# Mutating a minibinder against an NTF2 family protein

The target, a nuclear transport factor 2 family protein from Undibacterium (possibly one domain of it): MEHAEKVALIQRYLDEYQAFHLVGMLDCLHEQVHFQYIANGSVQVSTEGKDAFRQLAEGSAGLFSARQQTITDLREEGDVMHADIAFRGTLAQATPDGLQAGTEIQLQGRSEFRFQDGCILSVSEIIG

The starting binder, a 63-residue minibinder: SREELIERMARLYEAMLDEARERGLNPLAGILAFYIIVYKRYADLDDFDEILREFRERYAARR

Predicted complex (target, then binder):
């Protein structure tokens, strides 16, 4: 894939994420997609394949009534696209520890994307 | 205190897993939710990295 095609695919994936369009997100992903969530240098969540990703994404979507990942910087190194991400989410429900529905969450993180067969093959979300 | 915070984090971790299970959702979604909440609430603490590491050491068996 050309660099511009990778950028467009990442942006389409994030647009579908903001829109809560799970099928649209899945259409951007390789059947064997690998997902990781990395917190303070340690992998905390890992899935293999579209079905496992779908189940995770379904579960995670319910936390928010609104969500957005904005790319604040994007660069390609080797076969990896590195995105700096500004996350903003609005809680759909109160949390067990006392945050209320409607609470805004703003976090800074990074995502790494790899590609195969015109699809996103790997997504790593990194915080800390 | 650090101990009190780690105990609160442990209770939140279990609560997020329990909520995911009760809703028939992938429990990994509960783990994601846990980290989002913890970073929202506590990432500004001076010793957050140490607290998070100690939490993981004590609860690593829970994955």
């Amino acid at each position: 894939m050309e660099h511009a095609e990778k950028v467009a695919l990442i942006q389409r994936y994030l647009d579908e994420y903001q829109a809560f369009h799970l099928v649209g997100m899945l259409d951007c992903l390789h059947e064997q997609v690998h997902f990781q969530y990395i917190a303070n240098g340690s992998v905390q969540v890992s899935t293999e394949g579209k079905d496992a990703f779908r189940q995770l994404a379904e579960g995670s979507a319910g936390l928010f009534s609104a969500r957005q990942q904005t790319i604040t910087d994007l660069r390609e190194e080797g076969d990896v696209m590195h995105a700096d991400i500004a996350f903003r989410g609005t809680l759909a429900q109160a949390t067990p520890d006392g945050l209320q529905a409607g609470t805004e969450i703003q976090l800074q993180g990074r995502s790494e994307f790899r590609f195969q067969d015109g699809c996103i093959l790997s997504v790593s979300e990194i915080i800390g | 205190s650090r101990e009190e915070l780690i105990e609160r984090m442990a209770r939140l971790y279990e609560a997020m897993l329990d909520e995911a299970r009760e809703r028939g959702l992938n429990p990994l979604a509960g783990i994601l939710a846990f980290y989002i909440i913890v970073y929202k609430r506590y990432a500004d603490l001076d010793d957050f990295d140490e607290i998070l590491r100690e939490f993981r050491e004590r609860y690593a068996a829970r994955r």

The target site combines strands bearing Tyr37, Val45, Ile105 and Ile127, a helix bearing Leu56 and Ser60, and loops around Asn40 and Pro96. The binder lays its second helix across the site, while its first helix meets target Pro96 and its third meets target Asn40.

Every structure and outcome here comes from computation, and no affinity has been measured. Each design is built on the running best and compared with it, beginning with the starting binder. Mutated residues always belong to the binder.

## Design 1

Ala29 changes to Asp and Tyr39 to Glu, both in the second helix. Ala29 rests on target Gly59, while Tyr39 hydrogen-bonds to target Asn40 and packs against Leu107, Ile127 and Gly128.

Predicted binding is far weaker, and both mutations are dropped. No reliable complex emerges. Replacing an aromatic ring with a carboxylate beside hydrophobic side chains is plausibly costly, though Asp29 may contribute.

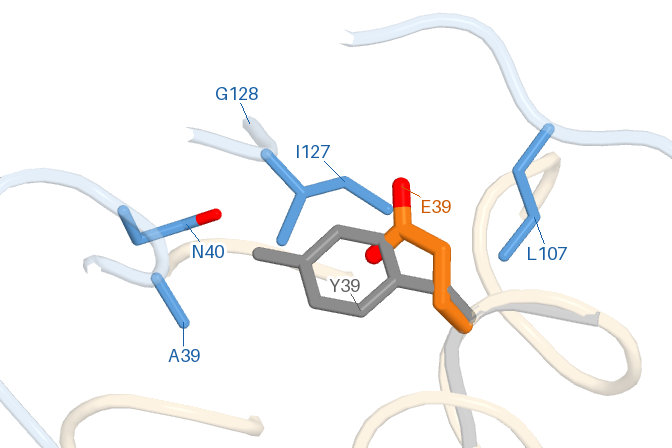
Tyr39 to Glu, overlaid on the earlier pose near target Asn40, Leu107 and Ile127, with the old side chain gray, the new one orange and target residues blue. Throughout, dashed lines are the polar contacts of just the one model drawn; the text counts only contacts that most of the models share.

## Design 2

The mutations are Leu12 to Arg and Ile31 to Phe. Leu12, in the first helix, touches target Pro96 and Asp97; Ile31, in the second, touches target Val45.

This design is predicted to bind far more weakly and is discarded. Its placement is too uncertain to read contacts from. Arginine may suit the proline surface poorly, or phenylalanine may crowd the strand.

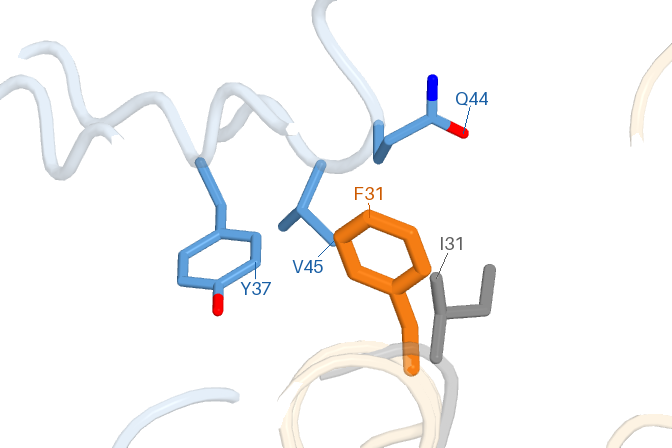
Ile31 to Phe, overlaid on the earlier pose beside target Tyr37, Gln44 and Val45.

## Design 3

Ala15 to Val comes with Asn26 to Gln. Ala15 lies against target Pro96, and Asn26, in the loop before the second helix, meets target Gln55.

The result is expected to be a far weaker binder, so the starting design stays. No dependable pose shows why. Each mutation adds bulk, which could matter in a close fit.

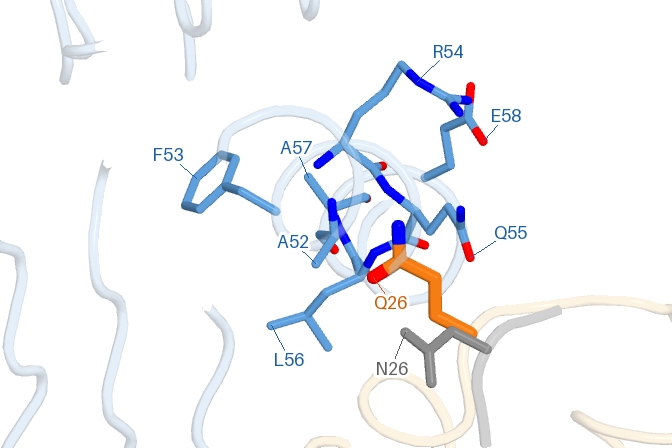
Asn26 to Gln, overlaid on the earlier pose near target Ala52, Gln55 and Leu56.

## Design 4

Glu19 becomes Trp and Lys40 becomes Tyr. Glu19, in the first helix, only grazes target Pro96. Lys40, in the second, packs on target Ile105 and hydrogen-bonds to the Glu104 backbone.

Predicted binding is stronger, making this the running best. Trp19 reaches target Leu63 and Gln93, hydrogen-bonding to the latter, while Tyr40 covers target Leu99, Thr103 and Ile105. The rings probably bury more nonpolar surface than the charged residues did, outweighing losses such as binder Arg56's bond to the target Ala39 backbone.

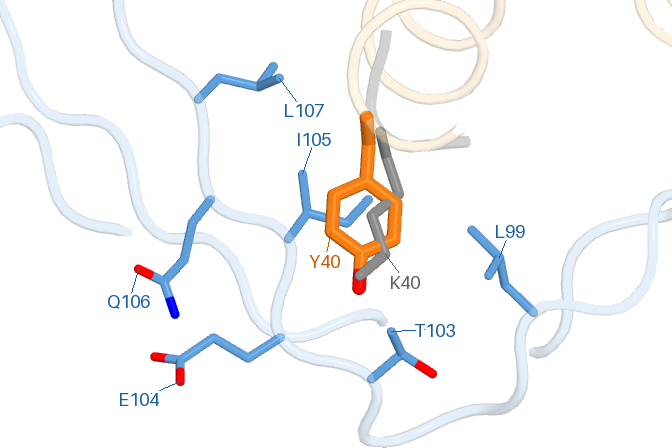
Lys40 to Tyr beside target Leu99, Thr103, Glu104 and Ile105.

## Design 5

Leu32 goes to Met and Tyr40 back to Lys. Leu32, midway along the second helix, touches target Tyr37, while Tyr40 spans target Leu99, Thr103 and Ile105.

The pair is predicted to bind more weakly and is not kept. Met32 adds target Leu63, but Lys40 retains only target Leu99, and binder Trp19 loses target Gln93. This fits a useful role for the tyrosine ring, without isolating it.

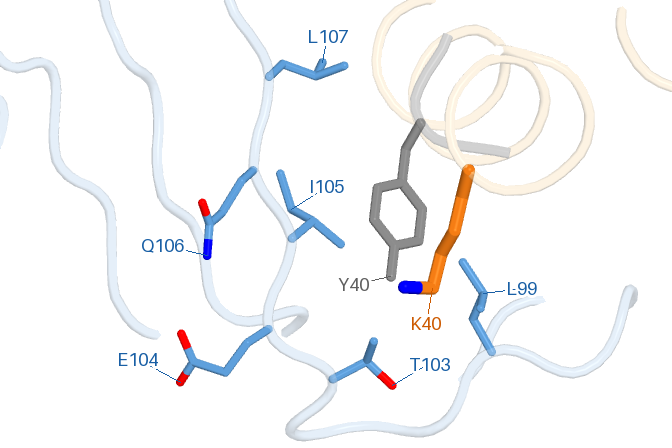
Tyr40 to Lys near target Leu99, Thr103 and Ile105.

## Design 6

This design changes Ala33 to Met and Asp49 to Trp. Ala33 scarcely reaches target Leu63. Asp49, in the third helix, touches target Asn40 and bonds to it through its own backbone.

Predicted binding is weaker, so design 4 stands. Met33 packs on target Leu63 and Phe64, and Trp49 on target Ala39, Asn40, Ile127 and Gly128. However, binder Ile36 loses target Phe64, and binder Tyr39 loses its bond to the target Asn40 backbone. The larger side chains seem to displace their neighbors.

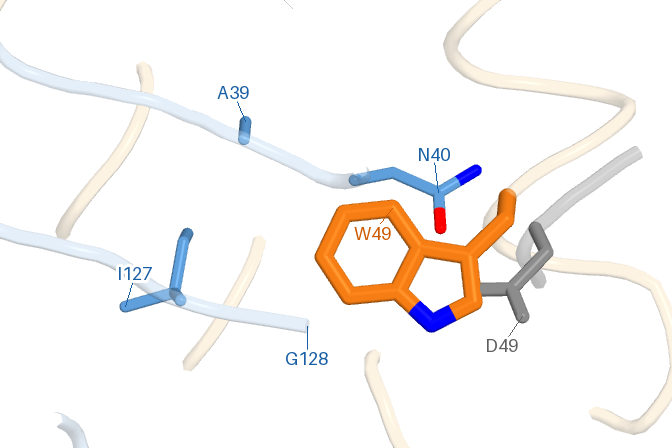
Asp49 to Trp among target Ala39, Asn40, Ile127 and Gly128.

## Design 7

Both mutations fall in the third helix: Asp49 to Arg and Arg56 to Gln. Asp49 contacts target Asn40, while Arg56 merely brushes target Ala39, Asn40, Ser42 and Gln44.

This is expected to be a stronger binder and becomes the running best. Arg49 keeps the backbone bond to target Asn40 and adds a side-chain bond. Gln56 hydrogen-bonds to target Asn40 and the Ala39 backbone. Its shorter amide, able to both donate and accept, may suit this polar turn.

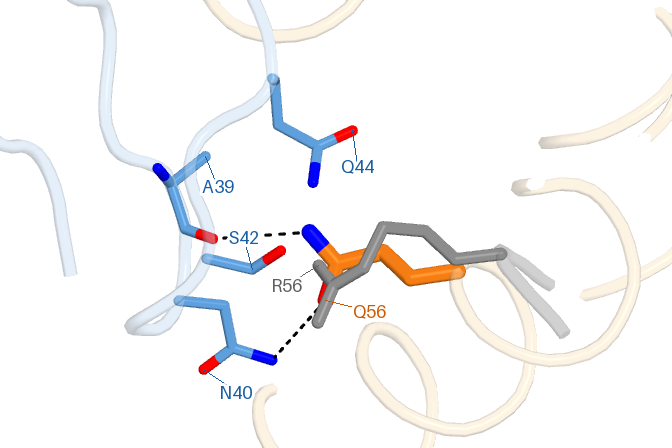
Arg56 to Gln beside target Ala39, Asn40, Ser42 and Gln44.

## Design 8

Leu28 to Val accompanies Gln56 to Met. Leu28, early in the second helix, touches target Val45; Gln56 bonds to target Ala39 and Asn40.

Predicted binding is weaker, and design 7 remains. Val28 touches target Val45 and Leu56. Met56 packs on target Asn40 and Gln44 but cannot reproduce the amide's hydrogen bonds, the likelier source of the loss.

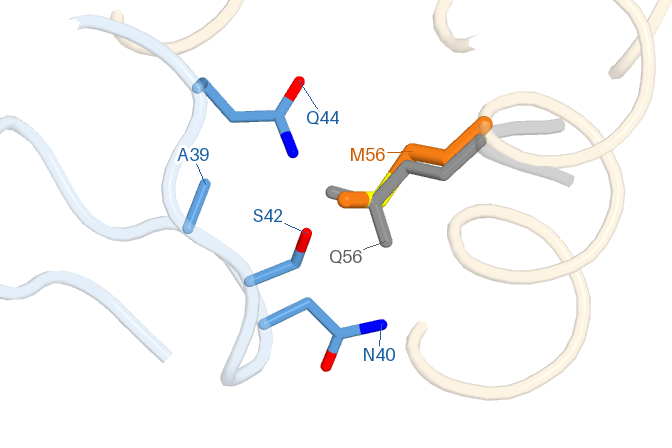
Gln56 to Met near target Ala39, Asn40 and Gln44.

## Design 9

Ile31 becomes Thr, and Arg49 returns to Asp. Ile31 sits on target Val45, while Arg49 bonds to target Asn40 through backbone and side chain.

Predicted binding is about the same, and neither mutation is adopted. Thr31, also β-branched, keeps target Val45. Asp49 keeps the backbone bond, although binder Gln56 loses its bond to target Asn40. Arginine seems dispensable at 49, which hints that Gln56 mattered more in design 7.

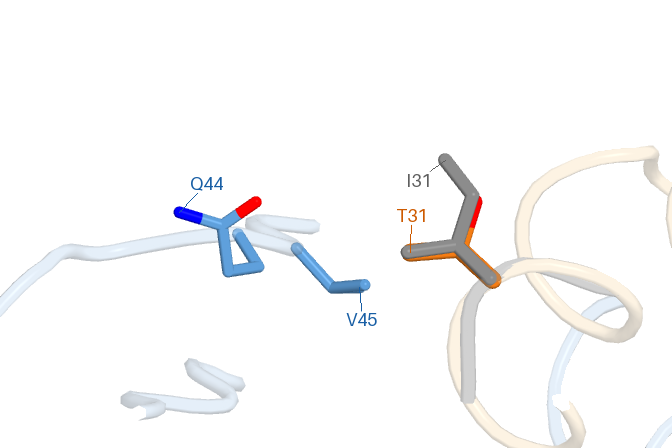
Ile31 to Thr beside target Gln44 and Val45.

## Design 10

The mutations are Leu28 to Met and Leu32 to Met. Both leucines touch target Val45, and Leu32 also meets target Tyr37 and Leu56.

This design is predicted to bind about as tightly, leaving design 7 in place. The flexible methionines preserve those contacts, and Met32 adds target Phe35. That apparent tolerance points toward Lys40 as the cost in design 5.

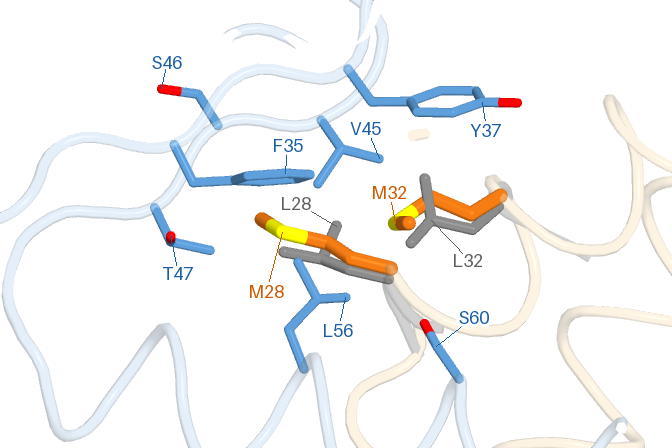
Leu28 to Met and Leu32 to Met near target Phe35, Tyr37, Val45 and Leu56.

## Design 11

Ala29 changes to Arg and Arg41 to Tyr. Ala29 lies on target Gly59 and Ser60. Arg41, late in the second helix, packs on target Asp97 and Leu99, forming a salt bridge and a bond to the Asp97 backbone.

Predicted binding holds roughly level, and the mutations are left behind. Arg29 bonds to the backbone of target Leu56, Ala57 and Glu58. Tyr41 keeps the packing and hydrogen-bonds to target Asp97. Either the salt bridge is replaceable or Arg29 offsets its loss.

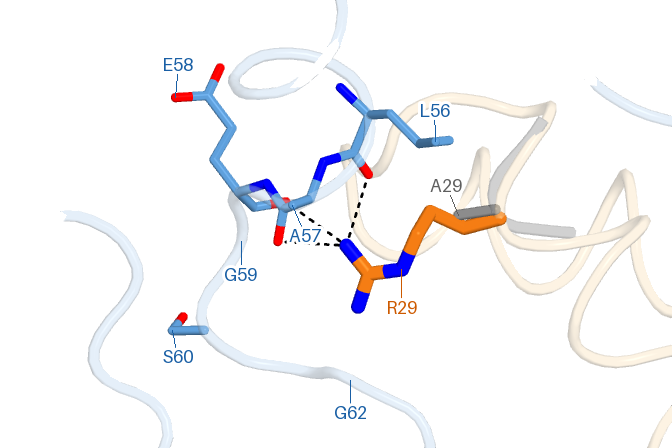
Ala29 to Arg along target Leu56, Ala57, Glu58, Gly59 and Ser60.

## Design 12

Tyr35 to Asp joins Arg41 to Tyr. Tyr35, central in the second helix, packs on target Tyr37, Ala39 and Gln44 and hydrogen-bonds to Gln44. Arg41 pairs with target Asp97.

The design is expected to be a far weaker binder and is set aside. Tyr41 behaves as in design 11, but Asp35 retains only target Tyr37. Suspicion therefore falls on position 35, where a short carboxylate cannot cover the strands as the ring does.

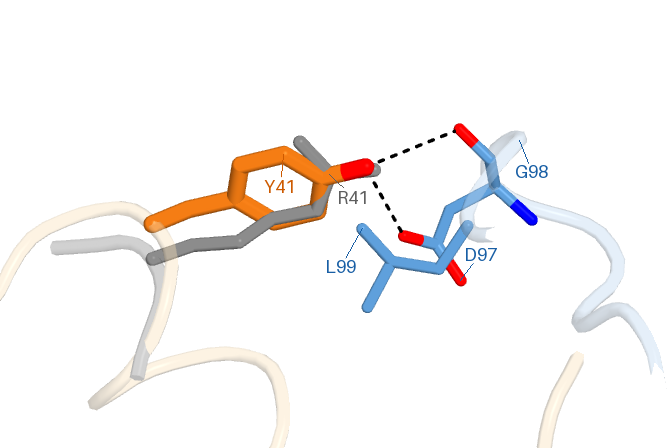
Arg41 to Tyr beside target Asp97, Gly98 and Leu99.

## Design 13

The mutations are Leu28 to Gly, Leu32 to Gln and Tyr59 to Val. Leu28 touches target Val45, and Leu32 touches target Tyr37, Val45 and Leu56. Tyr59, in the third helix, has no lasting target contact.

Predicted binding is stronger, and this becomes the running best. Gln32 still packs on target Tyr37 and Leu56 and now hydrogen-bonds to Ser60. Gly28 hardly meets the target, Val59 stays clear, and binder Asn26 gains target Leu56. The new bond or the freed space may help, but no mutation is isolated.

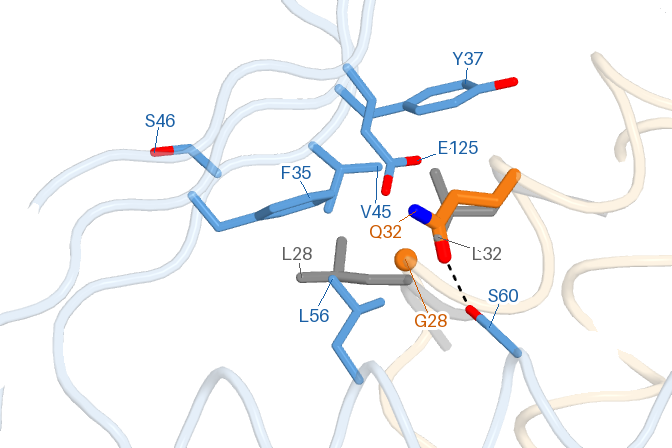
Leu28 to Gly and Leu32 to Gln near target Tyr37, Val45, Leu56 and Ser60.

## Design 14

Arg23 goes to Pro, Gly28 to Phe and Ile31 to Arg. Arg23, late in the first helix, grazes target Gln93. Gly28 skims target Val45 and Leu56, and Ile31 rests on target Val45.

This combination is predicted to bind far more weakly, so design 13 stands. Phe28 packs on target Tyr37, Val45, Leu56 and Ser60, Arg31 bonds to the target Gln44 backbone, and Pro23 makes no stable contact. Binder Leu12, Leu25 and Asn26 each lose a contact. Proline may distort the helix, or the added bulk may shift the binder.

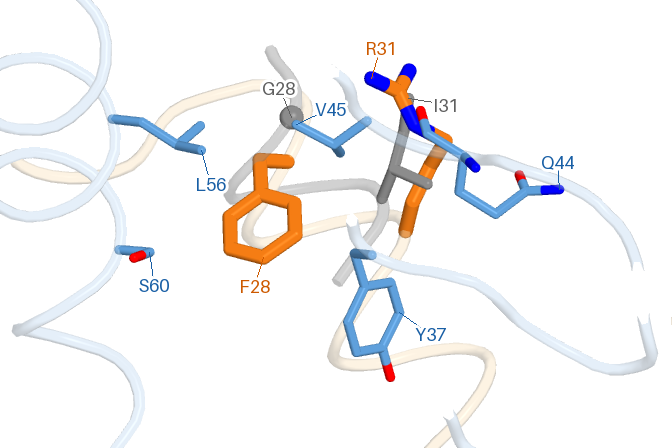
Gly28 to Phe and Ile31 to Arg among target Tyr37, Gln44, Val45, Leu56 and Ser60.

## Design 15

Tyr35 becomes Arg, Ile36 becomes Val and Arg53 becomes Ser. Tyr35 covers target Tyr37, Ala39 and Gln44, while Ile36 meets target Phe64, Ile105 and Leu107. Arg53, in the third helix, only brushes target Asn40.

Predicted binding is weaker, and nothing carries forward. Arg35 lies along the strands, bonding to the backbone of target Ile38 and Glu125, but gives up Gln44. Val36 loses target Phe64, Ser53 stays marginal, and binder Gln32 loses its bond to target Ser60. The new backbone bonds apparently do not repay these losses.

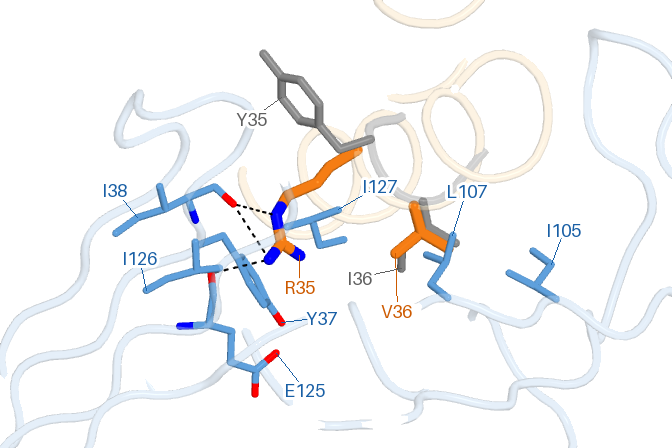
Tyr35 to Arg and Ile36 to Val near target Tyr37, Ile38, Ile105, Leu107 and Glu125.

## Design 16

The mutations are Asn26 to Glu, Gln32 to Met and Arg49 to Lys. Asn26 touches target Leu56. Gln32 packs on target Tyr37 and Leu56 and bonds to Ser60, while Arg49's backbone bonds to target Asn40.

Predicted binding is essentially unchanged, so design 13 is retained. Glu26 moves to target Gln55, Lys49 keeps the backbone bond, and Met32 trades the bond to target Ser60 for packing on Phe35 and Val45. That bond thus seems optional, and tolerance of glutamate at 26 hints that Val15 was the trouble in design 3.

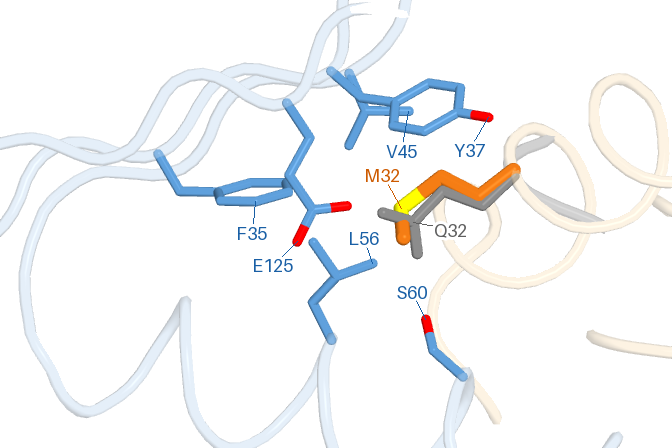
Gln32 to Met beside target Phe35, Tyr37, Val45, Leu56 and Ser60.

## What the target wants

The overall best is design 13: SREELIERMARLYEAMLDWARERGLNPGAGIQAFYIIVYYRYADLDDFREILREFQERVAARR

It carries Trp19, Gly28, Gln32, Tyr40, Arg49, Gln56 and Val59. Its modelled interface is confident, and it is predicted to bind far more tightly than the starting design.

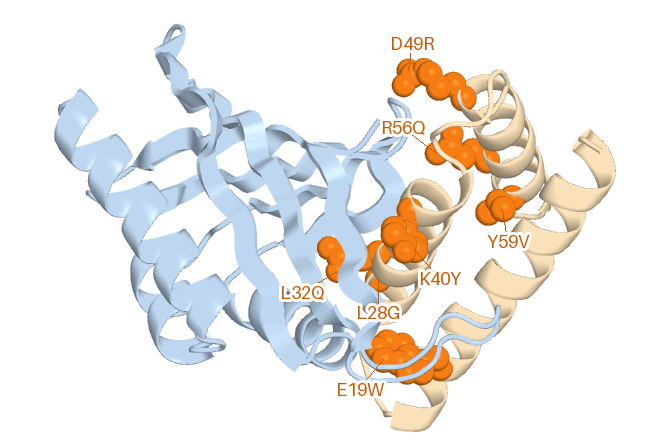
The whole final complex, with the target pale blue, the binder pale orange and side chains that differ from the start as orange spheres.

The predictions favor an aromatic and hydrophobic face on the binder's second helix: Tyr35 on target Tyr37 and Gln44, Ile36 on target Phe64, Ile105 and Leu107, Tyr39 on target Ile127, and Tyr40 on target Leu99 and Ile105. On either side, they favor binder Trp19 at target Gln93 and binder Gln56 at the target Ala39 backbone. Binder Leu12, Ala15 and Met16 supply nonpolar cover for target Pro96.

Other binder positions allow choice. Position 32 accepts Gln, Met or Leu, position 31 Ile or Thr, and position 41 Arg or Tyr against target Asp97. Position 49 bonds through its backbone and takes Arg, Lys or Asp, while position 28 needs no side chain.

The predictions argue against charged replacements for binder tyrosines 35, 39 and 40, a nonpolar residue at 56, and large rings at 28, 31 or 49. Each was tested alongside other mutations, so these warnings are inferences. Added contacts deserve particular caution when they displace existing ones.